User: The target is a bacterial Rieske domain-containing protein, and the site mixes acidic, basic and hydrophobic side chains. How can a nanobody pair with those charges while covering the greasy patches?

Target: MTSLGLLGQGVGILFSFLQPRVEEGAFGGRFTVGKVEDFPVGSVTYFRQGQFYLAHLEGGFLALYRVCTHLGCIVKWVEEKQRFQCPCHAAVFNEVGEVLAGPPPRPLDLFAVEIVEGEITVDTGTIVQRSSFEESQLAGS

Starting nanobody: QVQLVESGGGLVQPGRSLRLSCAASGYSIRYKDMAWYRQAPGKQRELVASITGRGVAEYADSVKGRFTISRDNGKNTVYLQMNSLKPEDTAVYYCNVIGTNYWGQGTQVTVSS

Computed backbone of the complex, before any changes:
């Protein structure tokens, strides 16, 4: 019987538990969210594990990072108002993530969206900061 | 550069209607939230109506049921249909792209006998 062997196994389990896991379909990785047909124009769909909203606008898709650009609170899409609202300091963003009201200094950040043969993939490992919305940011336009 | 030009104001009798237009140039209003504000002499500018990029409208209580905001993205234009006008509606009306410093120069609406 070796006490060192038991301690070694315990430390290994603890390290495994403490280390974050980045798998496909986890935040920091790539998300295959479905096909273009699955998301009607005008839809805003929340992907909690990817921490983004997928918005299908007339000109294409945006993957909007859920983090308010003021102090990092989580924004919520309010369907009745067609706006993102941050509960912390009353920030409001429109459907393309531009600031309508409140303290944020820039629009909601984006994740890269790729569409290949109608399949939508969002790369949550790449955050794109922007100073304004530009139509060139839409994927699939 | 960016211009917002309001039109359609004028002098009308109480109970009549006017339709205001706000034509944008140098800037696409598609996907943008738009608003009409008004300012009467000696008063602060107040929000009258707003409309989201997809056409969801909100109104100040004082104009609900009488005013209708609408948009035509193809003409890059926002409208304010003002029915059942009252003397209290007398003001300069301004168009604004919400969240920006883009404002029109205003159009005068006067409701008087």
């Amino acid at each position: 019987m070796t006490s060192l062997g038991l301690l070694g196994q315990g430390v290994g389990i603890l390290f495994s538990f403490l280390q974050p896991r980045v798998e496909e379909g986890a935040f920091g990785g790539r998300f295959t969210v479905g096909k273009v047909e699955d998301f009607p124009v005008g839809s805003v769909t929340y992907f909690r594990q990817g921490q983004f909203y997928l918005a299908h606008l007339e000109g294409g898709f945006l993957a909007l990072y859920r983090v308010c650009t003021h102090l990092g609170c989580i924004v919520k899409w309010v369907e009745e108002k067609q706006r993102f609202q941050c509960p912390c300091h009353a920030a409001v963003f429109n459907e393309v993530g531009e600031v309508l009201a409140g303290p944020p200094p820039r629009p909601l950040d984006l994740f890269a969206v790729e569409i290949v043969e109608g399949e939508i993939t969002v790369d949550t490992g790449t955050i794109v900061q922007r100073s304004s919305f530009e139509e060139s940011q839409l994927a699939g336009s | 550069q960016v211009q917002l030009v309001e039109s359609g104001g004028g002098l009308v009798q109480p109970g009549r209607s006017l339709r205001l237009s706000c034509a944008a140039s140098g800037y696409s209003i598609r996907y943008k939230d738009m608003a009409w504000y008004r300012q009467a002499p000696g008063k602060q500018r107040e929000l009258v109506a707003s409309i989201t990029g997809r056409g969801v409208a909100e109104y100040a209580d004082s104009v609900k049921g009488r005013f209708t905001i609408s948009r035509d993205n193809g003409k890059n234009t926002v409208y304010l249909q003002m029915n059942s006008l009252k003397p209290e509606d007398t003001a300069v009306y301004y168009c604004n792209v919400i969240g920006t410093n883009y404002w029109g120069q205003g159009t005068q609406v006067t409701v008087s006998s």

Model: It needs side chains of suitable charge, length and shape in each loop. The structures and binding effects here are computed, not measured, and may be mistaken. Numbering runs sequentially along each chain, and every change is in the nanobody.

User: In CDR1, Y31 lies against target V96, F133 and E135 and hydrogen-bonds to the G59 backbone. D33 pairs with target R83 and touches L100. What do Y31->H and D33->E do?

Model: The variant ranks higher and becomes the incumbent. H31 keeps target V96 and F133, adds L57, and hydrogen-bonds to E95 and the E58 backbone. The longer E33 rests against R83 while keeping the salt bridge. Either change could be responsible.

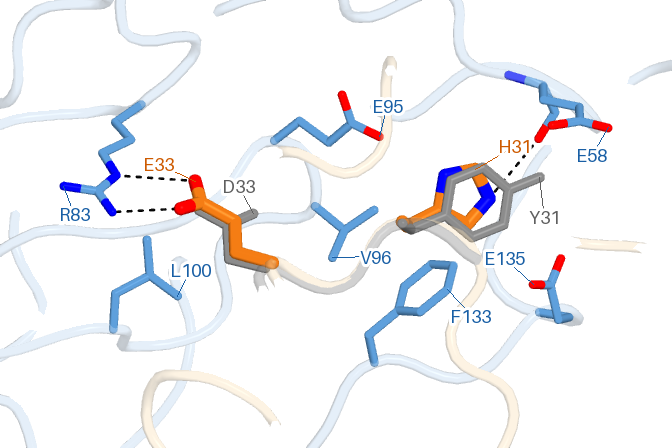
Y31->H and D33->E near target E58, R83, E95 and L100, with old side chains gray, new ones orange and target residues blue. Dashes in these pictures mark polar contacts in a single prediction; only those that persist from model to model count as bonds in the text.

User: R30 now forms salt bridges with target E58 and E135. What about R30->K with H31->Y, replacing that hydrogen-bonding histidine?

Model: The predicted effect is strongly negative. K30 pairs only with target E135, and Y31 reaches L138 but loses the bond to E95. Weaker polar anchoring may contribute, though neither change is isolated.

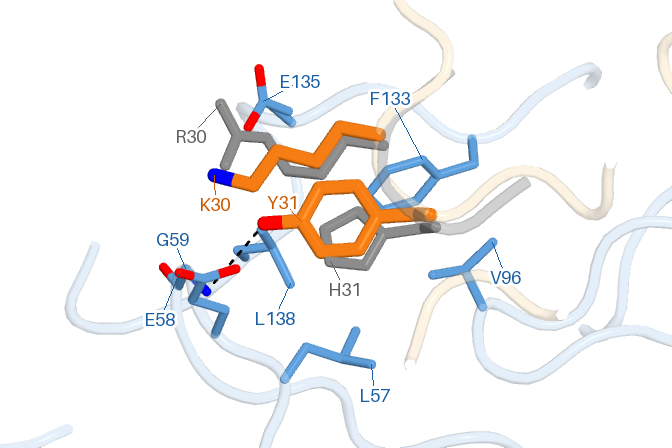
R30->K and H31->Y near target E58, V96, F133 and E135.

User: And R30->N, at the same acidic pair, with I98->L in CDR3, where isoleucine touches target L100?

Model: This variant is superior by the score, and both changes carry forward. N30 only grazes target E135, while L98 still meets L100. The contacts don't explain the gain, but the salt bridges at 30 appear dispensable.

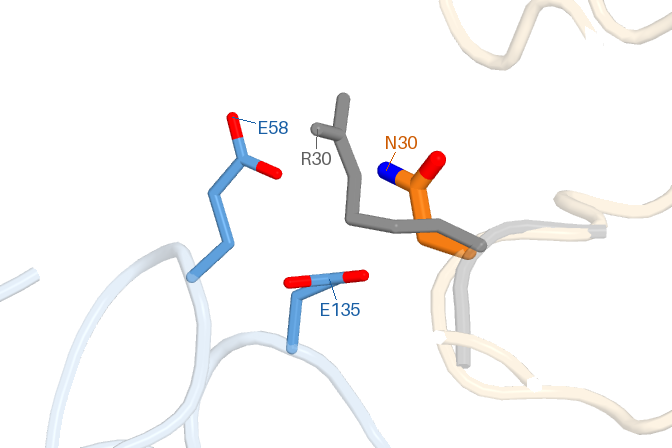
R30->N beside target E58 and E135.

User: V56 in CDR2 leans on target Q82. How does V56->L fare?

Model: It is predicted to improve binding and joins the incumbent. L56 spans target K81 and Q82, its extra reach probably covering their nonpolar stems. Nearby, nanobody T52 regains a hydrogen bond to Q82, and R54 gains contact with target W77 and a salt bridge to E95.

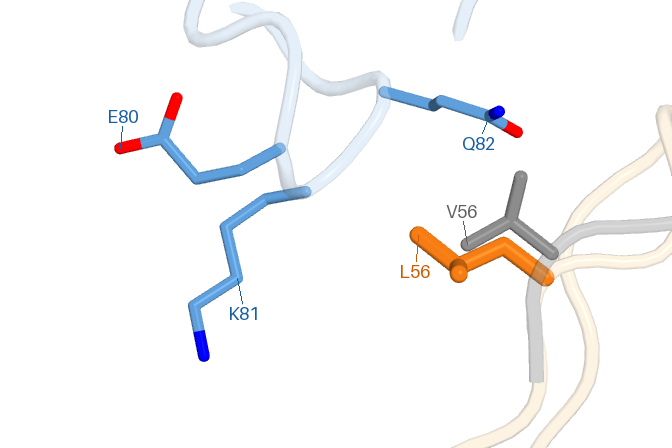
V56->L beside target E80, K81 and Q82.

User: T52 bonds to target Q82. R54 bonds to the target G42 backbone, lies against W77 and Q82, and pairs with E95. What follows from T52->D and R54->L?

Model: The variant ranks far lower, with no reliable binding pose. Removing a positive charge and adding a negative one near target E95 is a plausible cause.

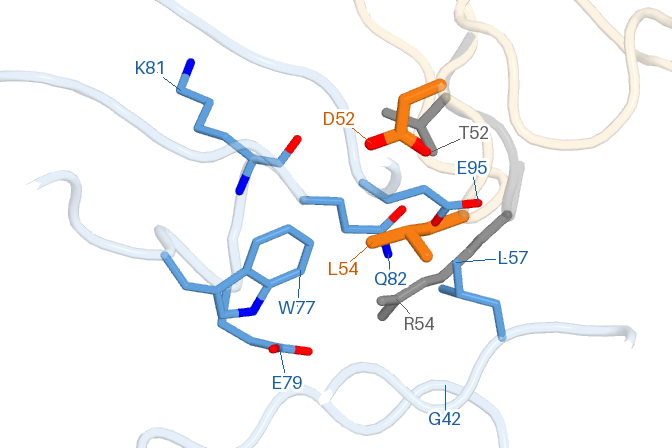
T52->D and R54->L overlaid on the earlier pose, near target G42, W77, Q82 and E95.

User: L56 covers target K81 and Q82, and the nanobody's own E58 pairs with K81. What about L56->G and E58->D?

Model: Together they are predicted to impair binding greatly. D58 keeps the salt bridge, but G56 hardly reaches target Q82, so lost packing is the likelier explanation.

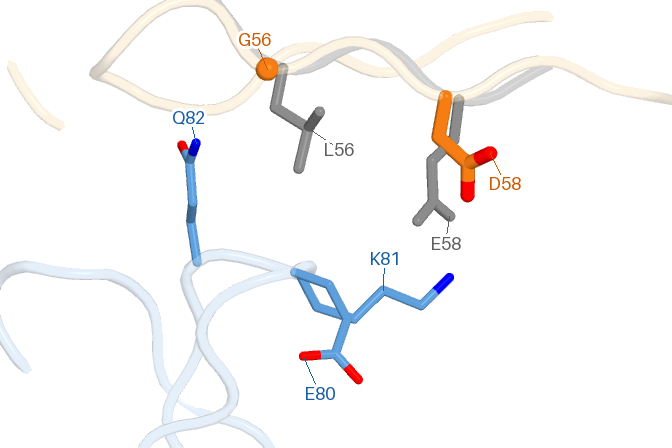
L56->G and E58->D near target E80, K81 and Q82.

User: T52 and L56 both contact target Q82. Suppose they become T52->Q and L56->E?

Model: The result is far inferior by the score, and its placement is uncertain. Glutamine may crowd the site, or glutamate may be repelled by target E79 and E80.

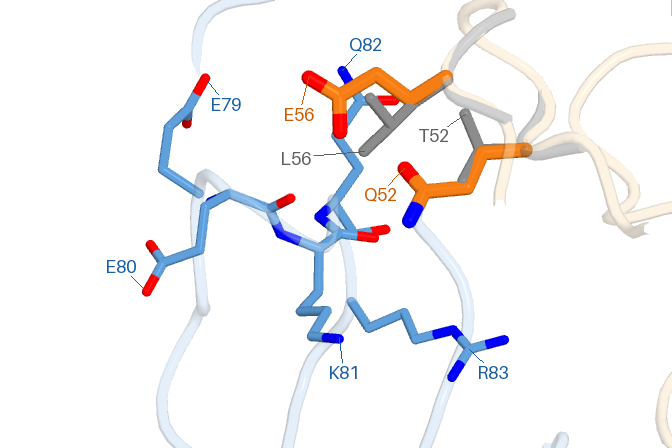
T52->Q and L56->E overlaid on the earlier pose, near target E79, E80, K81 and Q82.

User: What about L56->V at target K81 and Q82, plus G99->A, where the CDR3 glycine brushes target V99 and L100?

Model: The predicted effect is sharply negative. A99 packs against target L100, but V56 loses K81, and nanobody R54 loses W77 and its E95 salt bridge. This reverses gains seen with leucine, although alanine may also cost something.

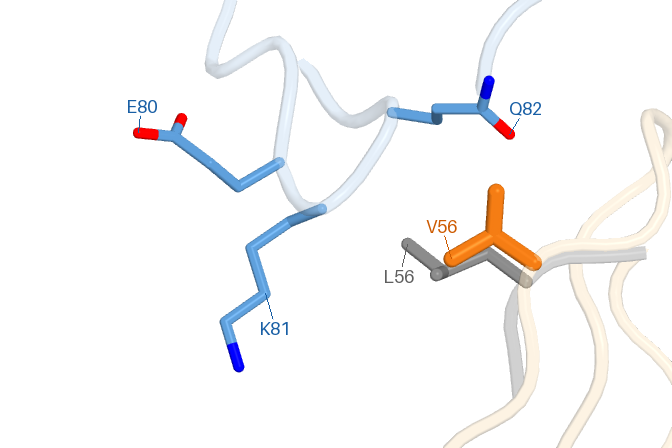
L56->V beside target E80, K81 and Q82.

User: K32 lies against target E98 in a salt bridge. How does K32->N do alongside L56->V, again at target K81 and Q82?

Model: It ranks much lower and yields no dependable pose. Asparagine cannot form that salt bridge, which probably compounds the shortening at 56.

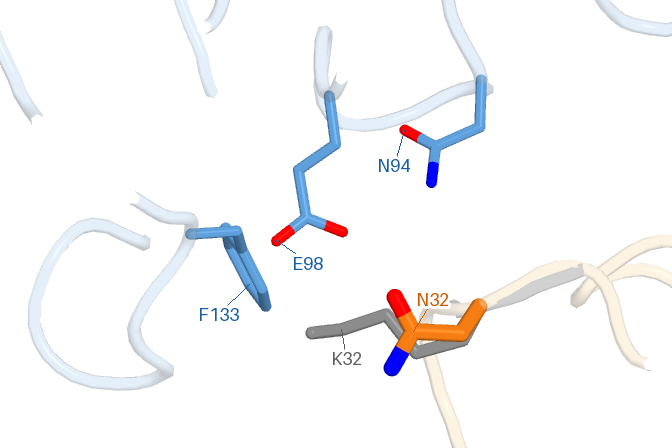
K32->N overlaid on the earlier pose, near target N94, E98 and F133.

User: S28 skims target E135, while H31 sits among target L57, V96 and F133. What happens with S28->L and H31->R?

Model: They are predicted to impair binding severely, and the pose is unresolved. Arginine may fit poorly in this partly hydrophobic pocket, but leucine could share the blame.

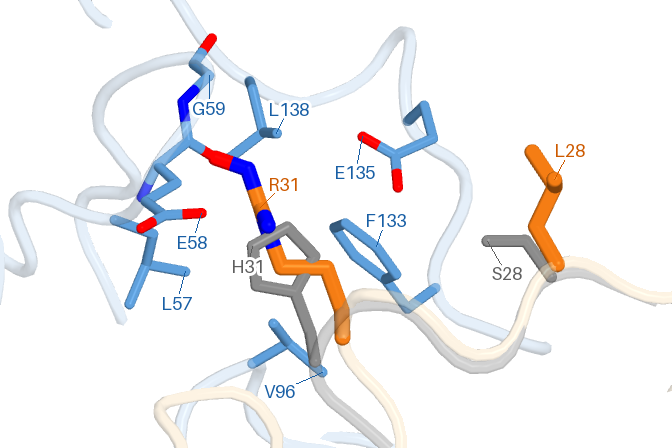
S28->L and H31->R near target L57, V96, F133 and E135.

User: At those same positions and contacts, what about S28->H and H31->Y?

Model: The predicted effect is about neutral, so the incumbent stays. H28 hydrogen-bonds to target E135. Y31 contacts target L57, V96, F133, E135 and L138 and bonds to the G59 backbone. Tyrosine is therefore tolerated here, perhaps with compensation from H28.

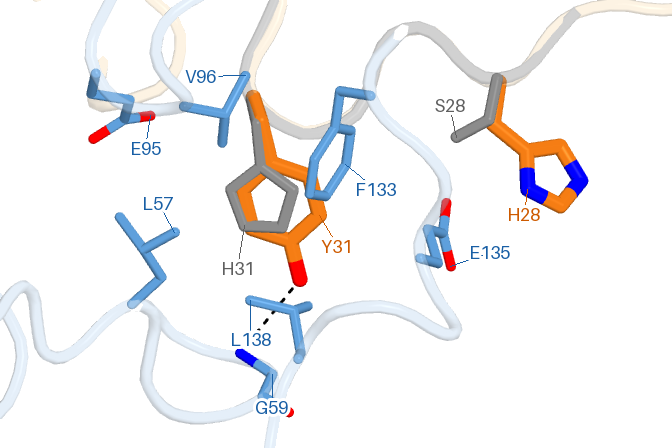
S28->H and H31->Y near target G59, F133, E135 and L138.

User: E33 touches target L100 and both packs and pairs with R83. What does E33->T do alone?

Model: It is inferior by the score. T33 keeps target L100 but loses R83, suggesting that the charge pairing matters beyond simply covering the leucine.

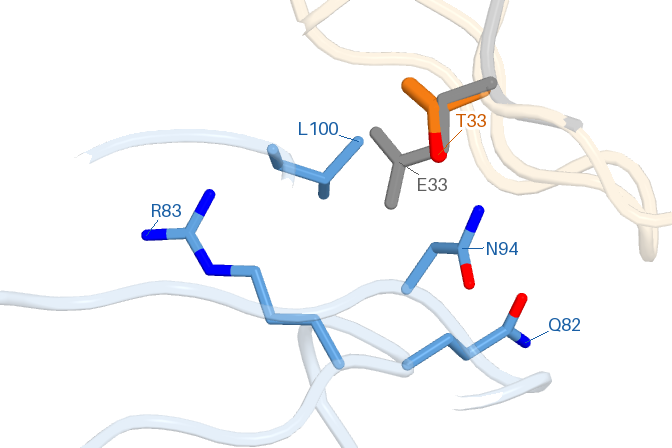
E33->T near target R83 and L100.

User: N30 scarcely meets target E135, and L56 spans target K81 and Q82. What about N30->Y with L56->I?

Model: The pair ranks far lower. Y30 packs against target E58 and E135 and bonds to the E58 and G59 backbones. However, I56 only grazes target E80 and Q82, while nanobody T52 loses its Q82 bond and R54 loses W77. Like valine, isoleucine branches close to the backbone, which may suit this spot poorly.

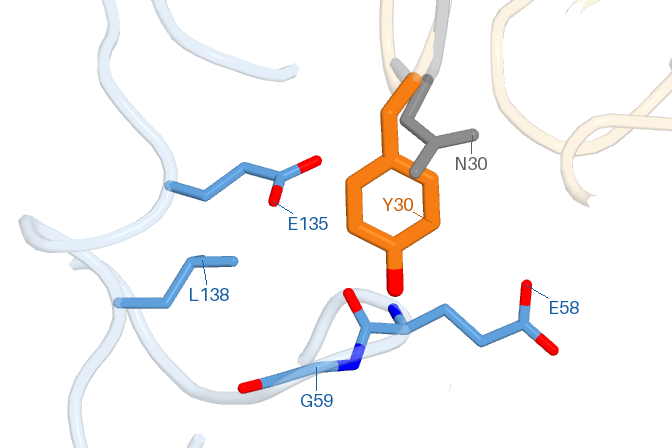
N30->Y near target E58, G59 and E135.

User: G53 lightly touches target E95, which R54 pairs with. How do G53->A and R54->L fare?

Model: The predicted effect is heavily negative. A53 adds little. L54 touches target Q82 and E95 but loses G42, W77 and the salt bridge, and nanobody H31 also loses its E95 bond. Leucine likely cannot replace arginine's polar contacts.

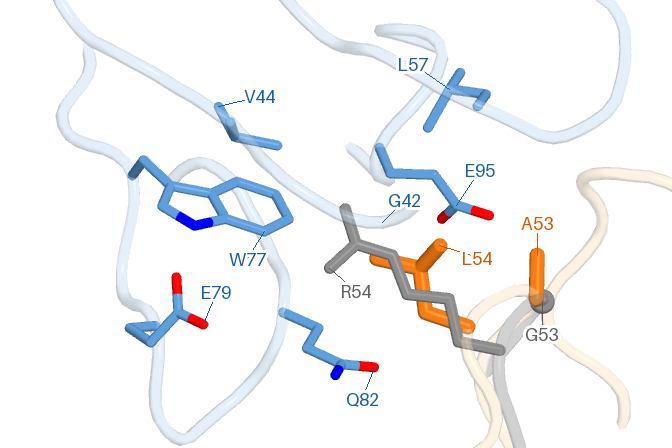
G53->A and R54->L near target G42, W77, Q82 and E95.

User: And R54->N alone, where arginine engages target G42, W77, Q82 and E95?

Model: It is predicted to impair binding drastically, leaving no trustworthy pose. Polarity alone seems insufficient without arginine's reach and charge.

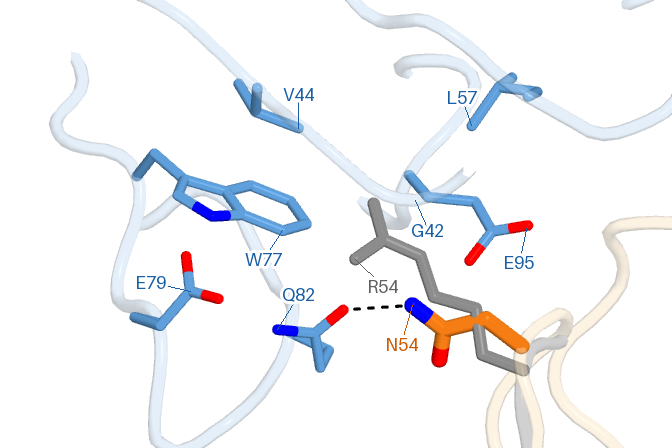
R54->N near target G42, W77, Q82 and E95.

User: Which design is best overall, and what does this target want?

Model: The incumbent, carrying R30->N, Y31->H, D33->E, V56->L and I98->L, ranks far higher than the start and has a confidently predicted interface.

Final nanobody: QVQLVESGGGLVQPGRSLRLSCAASGYSINHKEMAWYRQAPGKQRELVASITGRGLAEYADSVKGRFTISRDNGKNTVYLQMNSLKPEDTAVYYCNVLGTNYWGQGTQVTVSS

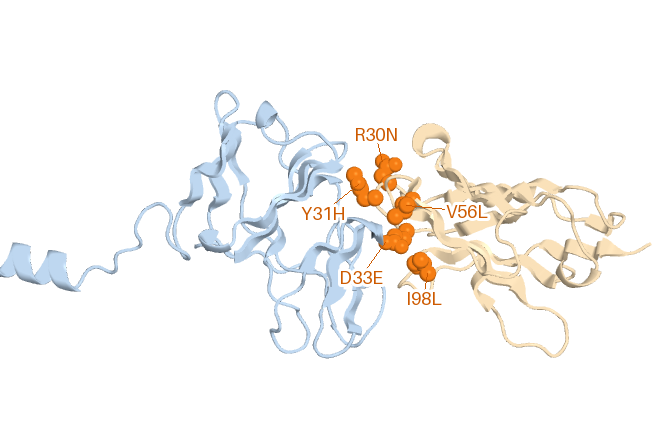
The whole final complex, with the target pale blue, the nanobody pale orange and side chains differing from the start as orange spheres.

The predictions favor an interface carried by CDR1 and CDR2. Single changes give the clearest support: arginine at 54 for target G42, W77 and E95, leucine at 56 across target K81 and Q82, and glutamate at 33 against target R83.

With less direct evidence, they favor histidine at 31, or tyrosine in some contexts, beside target V96 and F133. They also favor keeping lysine at 32 for target E98, threonine at 52 for target Q82, and an acid at 58 for target K81.

They disfavor neutral replacements at 33 and 54, and tiny, acidic or beta-branched residues at 56. Extra contacts at 30 appear unnecessary and do not make up for a poorer fit in CDR2.